Designing a minibinder for an Escherichia coli DUF6973 protein

The target is a DUF6973 domain-containing protein from Escherichia coli, possibly just one domain of it.

Target sequence: LQMTNMISYQGLVRTFPNSAYQFGYDMDAIVGGAHNGAADAMRHCYLMCRMTKTFGSTIADVIGKNHEAAGDRQGQPAKERIMDLKNNTVGIACGDFSAKCSDACIEKYNTGQLFGLDGIKADNPIKAKQGSSDASNY

The site is mostly helical. It includes the target's hydrophobic Phe55, Ile59, Val62 and Ile63, polar Thr54 and Thr58, and charged Arg14, Asp61 and Lys65.

Starting minibinder, 94 residues: MTRDEKISELARDMAEAMSPEERREFLRNLHDKMKRTGKNPDRFLRFIAAMGVAGGQEELLRELLGKLSPRDRRRFLEILEEERRDHRRRRAAQ

A model of the two together, with the target as the first chain:
């Protein structure tokens, strides 16, 4: 039996606050794109940033790649997998170098450094900002 | 919670959600990555020990132990003893 997206995320939720899902919901409310768009990109960035700060970049990378391999085995389109891997890479870098994952991933989106199917650019007319949930504290 | 405690908790949570085959594939990949990085393996060894103990993967743990340098083997055995004690305590509290 392969590891599914739901199983992986539930394990991560138990390990620290449910802030990764909260961050994604916050971003979706502001800029939309919960599925393969802006909010989804920022959620991947945030989760990998938090993973990196907790476990280090190498463990985070293995977990992220294992998660994407499970999606590939379940028929996820290659374009979506490549997008997710690119956003995971940005998130890991944020974890190595930033103080707060929420600030860092919002900045990455606002400067066009995250990846979505419809494109994400620095001149995006709708900018992300901090949400109201506790996810903003990390 | 300390970083070590967070690592062990995540490893246990993942073990509960994975099949034995999934755990084996994941742990072999993590072990290979540890060797390729050449960095301090302590976090890797703790993750591997915690997942292996939680999942009852004793044969895999012996296999991976056999592939370690003498220094890393000694450290892994120390971590394994810690994780086995914690496992017994958790079972006794149930």

All structures and binding outcomes here are computed predictions, not measurements. Each design makes one change to the parent sequence, meaning the best binder so far.

1. Binder Lys33, in helix 2, lies against target Thr58 and Val62 and forms a salt bridge with Asp61, near the like-charged Lys65. Would K33F be preferred over the parent sequence? Result: No, the parent is predicted to bind better. The variant cannot be placed reliably, perhaps because phenylalanine cannot pair with Asp61.

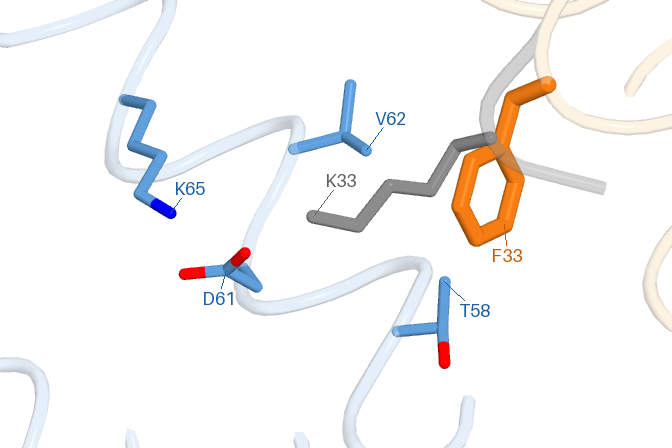
K33F laid onto the parent's pose, with the old side chain gray, the new one orange, and target Thr58, Asp61, Val62 and Lys65 blue. Dashes in these pictures mark polar contacts in a single prediction; the description keeps to bonds found in a majority of the models.

2. Binder Ala54, in helix 3, has no consistent target contact. If you order A54K, should you expect better or worse binding? Result: Neither; predicted binding is about the same. Lysine finds no lasting partner either, which probably explains the tolerance.

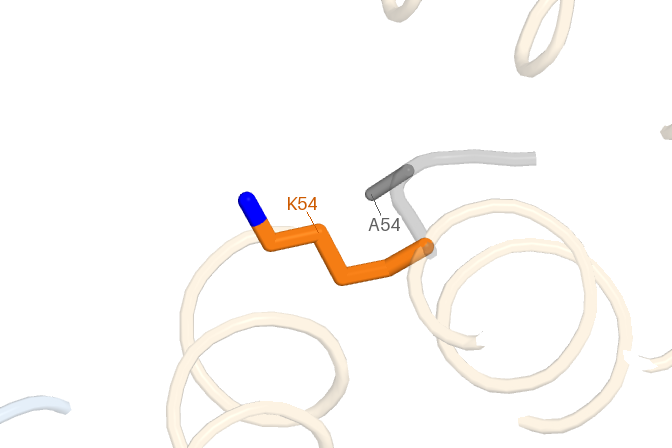
A54K, with no target residue close enough to draw.

3. Binder Leu30, in helix 2, rests on target Val62. What is the predicted effect of L30I on binding? Result: Negative. No dependable bound arrangement emerges. Both residues are hydrophobic and equal in size, so where the side chain branches may matter.

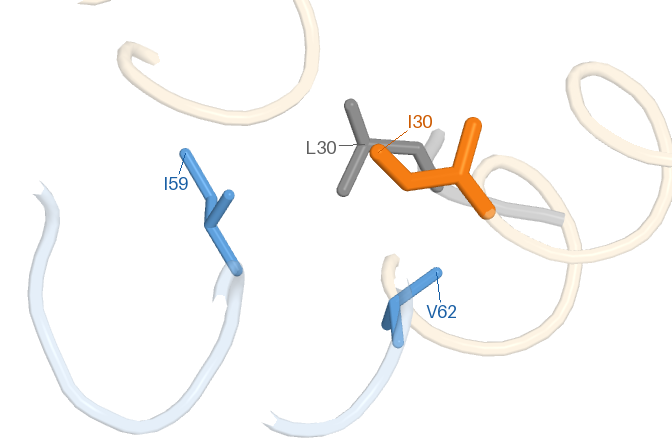
L30I with target Ile59 and Val62.

4. Binder Ile7, in helix 1, sits against target Phe55. Would I7K outcompete the parent sequence? Result: No, it is predicted to lose. Its placement is uncertain, plausibly because a flexible, charged side chain suits this hydrophobic contact poorly.

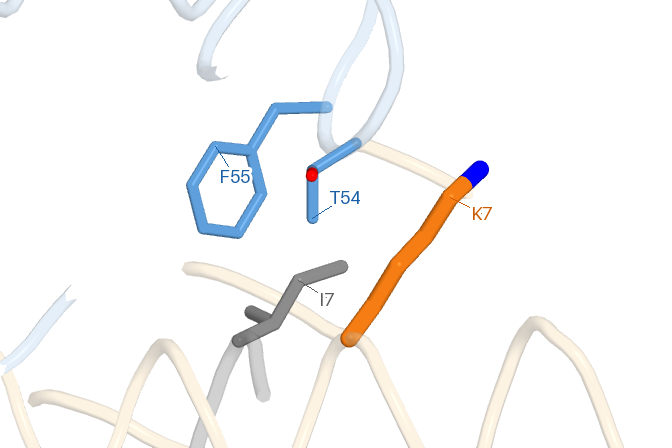
I7K with target Thr54 and Phe55.

5. Binder Arg3, in helix 1, hydrogen-bonds to the backbone of target Lys53 and Thr54. Is R3S harmful or helpful to the complex? Result: Harmful, by prediction. The binder has no well-defined position, and serine is probably too short to make those bonds.

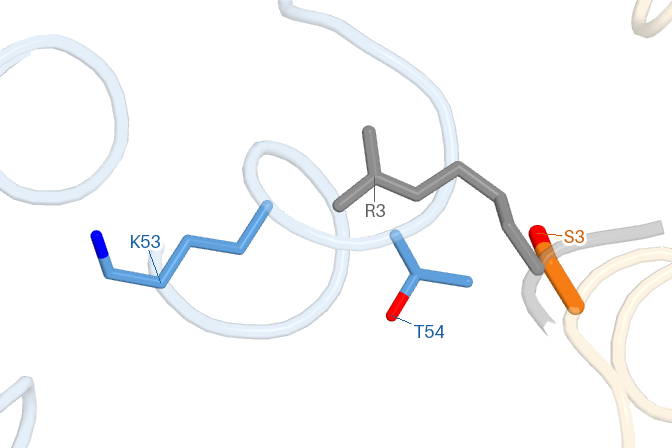
R3S with target Lys53 and Thr54.

6. Binder Glu22, in helix 2, makes no persistent target contact. Would E22Y be preferred for engaging the target? Result: No, the parent sequence is expected to bind better. The variant's docking is uncertain, and the contacts do not explain why.

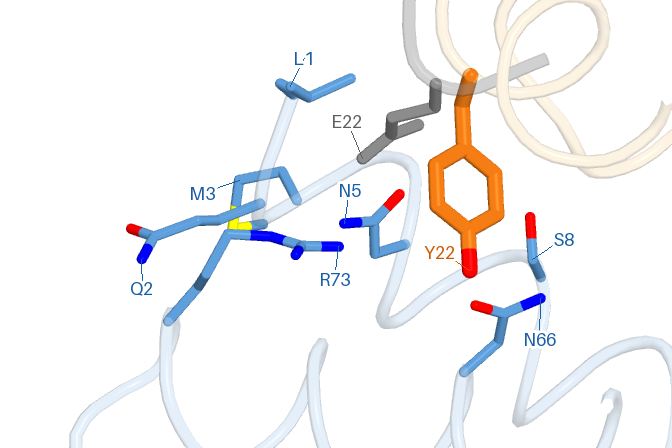
E22Y with target residues including Leu1, Gln2, Asn66 and Arg73.

7. Return to binder Ile7 and its contact with target Phe55. Would ordering I7M get you a better or worse binder? Result: Worse; predicted binding drops. No convincing complex forms in the model. Since methionine and lysine both lose ground, isoleucine's compact shape may matter beyond its hydrophobicity.

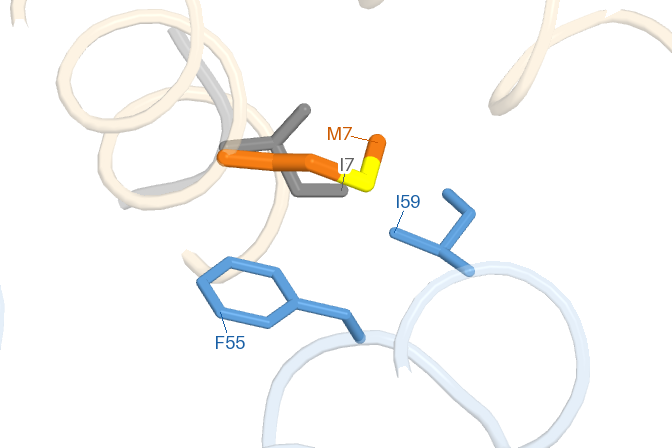
I7M with target Phe55 and Ile59.

8. Binder Lys33 touches target Thr58 and Val62 and pairs with Asp61. What is the predicted effect of K33R? Result: Positive. Arginine keeps all these contacts and remains near target Lys65. Unlike phenylalanine it preserves the charge, and its broad guanidinium group may engage Asp61 better. K33R joins the parent sequence.

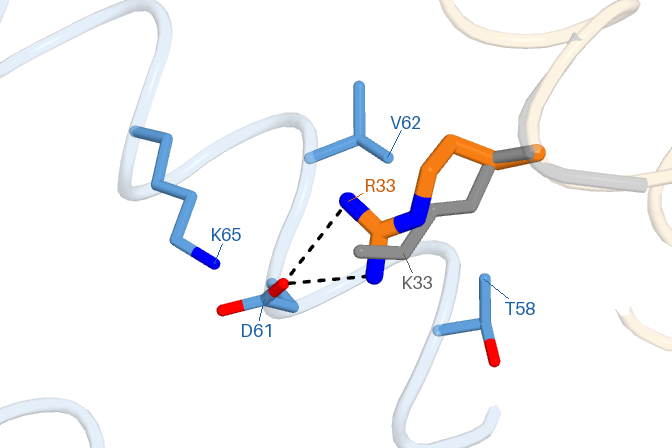
K33R with target Thr58, Asp61, Val62 and Lys65.

9. Binder Arg43, in helix 3, leans on target Phe55 and hydrogen-bonds to its backbone. Would R43D outcompete the parent sequence? Result: No, it is predicted to lose by a wide margin. No reliable placement remains, plausibly because aspartate has neither arginine's reach nor its hydrogen-bond donors.

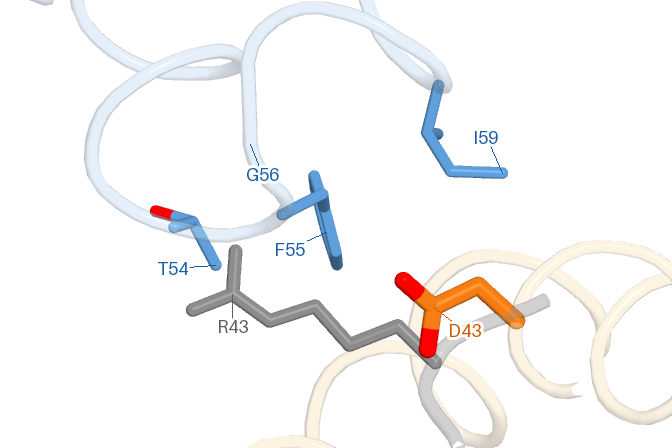
R43D with target Thr54, Phe55, Gly56 and Ile59.

10. Binder Glu81, in helix 5, has no regular partner on the target. Is E81R harmful or helpful? Result: Helpful to predicted binding. Arginine has no partner either, so contacts do not explain the gain; overall charge or the binder's own fold might. E81R is carried forward.

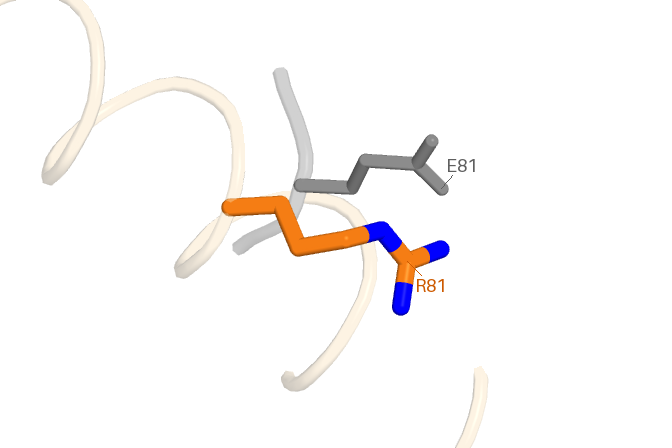
E81R, with no target residue close enough to draw.

11. Binder Arg43 still touches target Phe55 and bonds to its backbone. Would R43L be preferred over the parent sequence? Result: No, the parent is predicted to bind better. Leucine only grazes target Phe55 and Ile59. Like aspartate, it cannot donate the hydrogen bond, which seems useful in this parent.

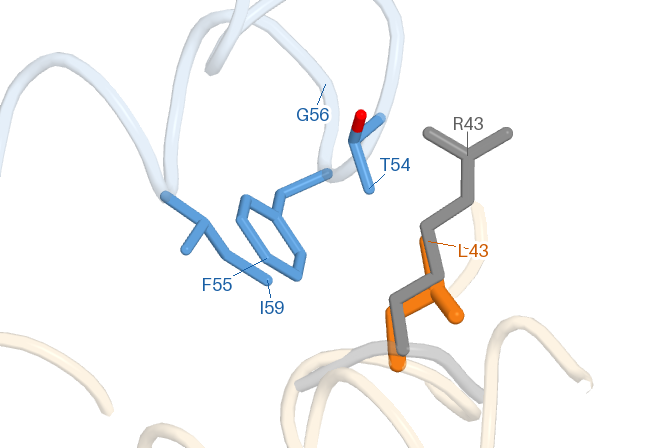
R43L with target Thr54, Phe55, Gly56 and Ile59.

12. Binder Glu9, in helix 1, now lies against target Arg14 in a salt bridge. If you order E9K, should you expect better or worse binding? Result: Much worse; predicted binding drops sharply. The binding mode becomes unclear, probably because attraction to Arg14 turns into repulsion.

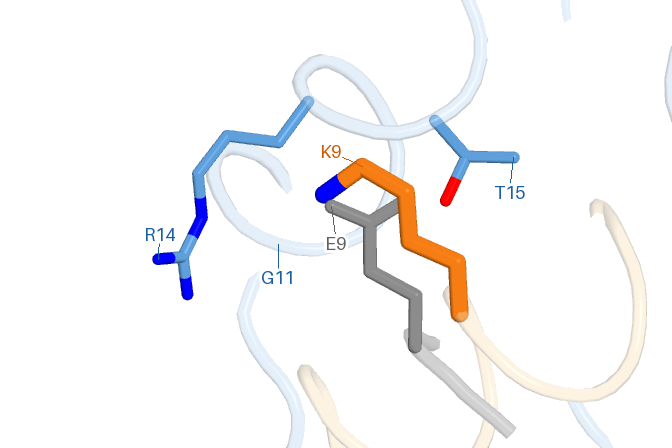
E9K with target Gly11, Arg14 and Thr15.

13. Binder Glu22 now just brushes target Leu1 and Gln2. What is the predicted effect of E22W? Result: Strongly negative. Tryptophan settles against target Met6 and Arg73, contacts that do not explain the loss. Together with tyrosine, it suggests that adding aromatic bulk or removing the acid is costly here.

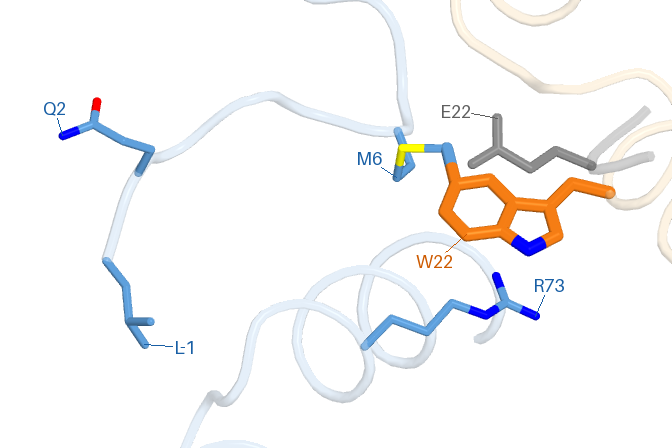
E22W with target Leu1, Gln2, Met6 and Arg73.

14. Binder Phe44, in helix 3, presses on target Thr58 and Ile59. Would F44A outcompete the parent sequence? Result: Yes, it is predicted to win. Alanine hardly reaches either residue, but target Thr58 gains packing from binder Leu30 and a backbone hydrogen bond from binder Lys39. Binder Arg43 loses its bond to target Phe55, and binder Phe47 leaves target Ile63. Removing the ring may let neighbouring residues fit better. F44A joins the parent sequence.

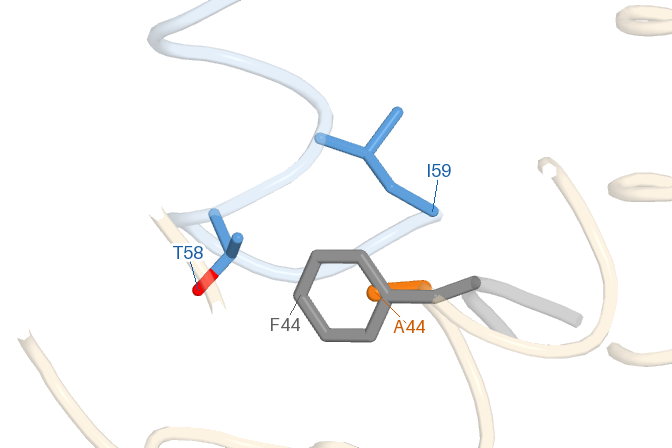
F44A with target Thr58 and Ile59.

15. Binder Ala44 only skims target Thr58 and Ile59. Is A44P harmful or helpful? Result: Neither; the prediction is roughly neutral. Proline contacts Thr58, binder Ile7 reaches Ile59, and binder Lys39 trades its backbone bond with Thr58 for a hydrogen bond to target Ser57. Both small residues seem to fit, and alanine stays.

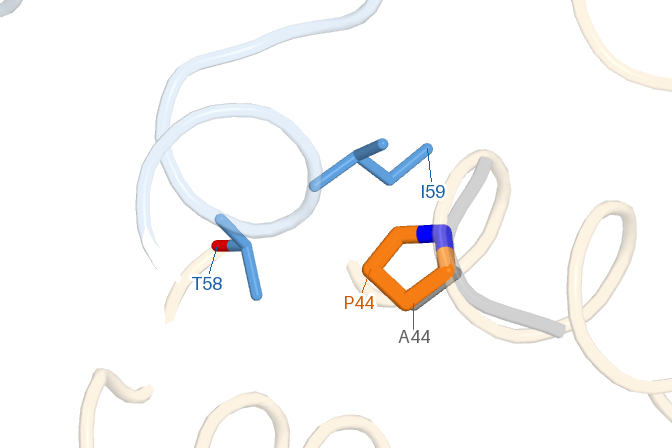
A44P with target Thr58 and Ile59.

16. Binder Ile7 still rests on target Phe55. Would I7F be preferred? Result: No, the parent sequence is predicted to bind far better. The ring contacts target Phe55 and Ile59, and the binder shifts. Binder Leu10, Glu16 and Phe47 gain contacts with target Thr15, Arg14 and Phe55, respectively. However, binder Arg3 and Lys6 lose their hold on target Thr54, and binder Glu9 loses its salt bridge. As with lysine and methionine, a longer side chain seems to fit poorly.

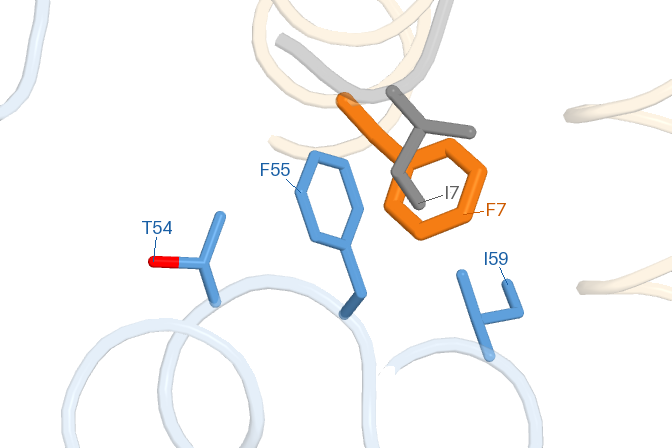
I7F with target Thr54, Phe55 and Ile59.

17. Binder Asp13, in helix 1, forms a salt bridge with target Arg14. Would ordering D13Y get you a better or worse binder? Result: Neither; predicted binding is about the same. Tyrosine gives up the bridge and lightly touches target Gln10 and Gly11. Binder Glu9 may be partner enough for Arg14. Aspartate stays.

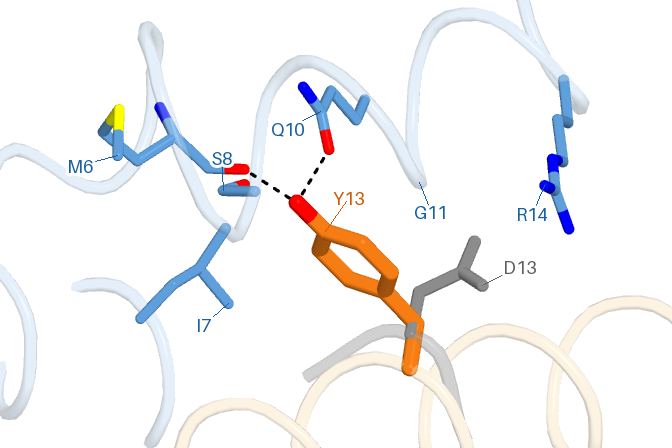
D13Y with target residues including Gln10, Gly11 and Arg14.

The best design overall is K33R/F44A/E81R. Its interface is modelled with confidence, and it is predicted to bind far better than the start.

Final sequence: MTRDEKISELARDMAEAMSPEERREFLRNLHDRMKRTGKNPDRALRFIAAMGVAGGQEELLRELLGKLSPRDRRRFLEILREERRDHRRRRAAQ

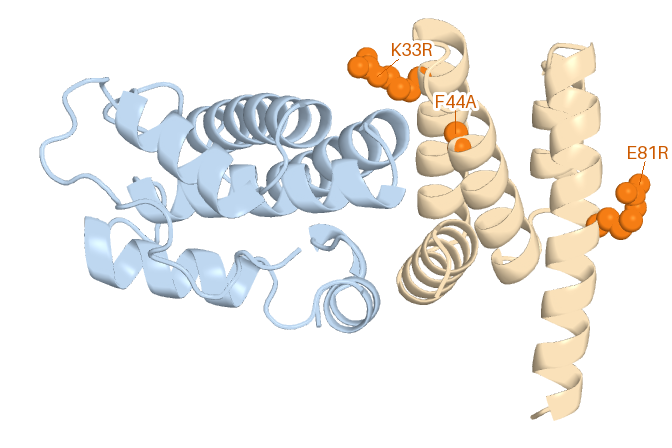
The final complex, with the target pale blue, the binder pale orange and the side chains changed by K33R/F44A/E81R as orange spheres.

So what does this target want from a binder? The predictions favor closely fitted hydrophobic side chains: binder Ile7 on target Phe55, and binder Leu30 on target Thr58, Ile59 and Val62. Binder Leu10, Met14, Phe26 and Phe47 extend that surface, though none is tested. Around it, the predictions favor binder Arg3 for the backbone of target Thr54, binder Glu9 for target Arg14, and binder Arg33 for target Asp61. They also favor a small residue at binder position 44 and, for unclear reasons, arginine at 81.

On the binder, the predictions argue against longer side chains at 7, a positive charge at 9, isoleucine at 30, and aromatic rings at 22 or 33. Replacing Arg43 with aspartate or leucine is also disfavored, at least while Phe44 is present.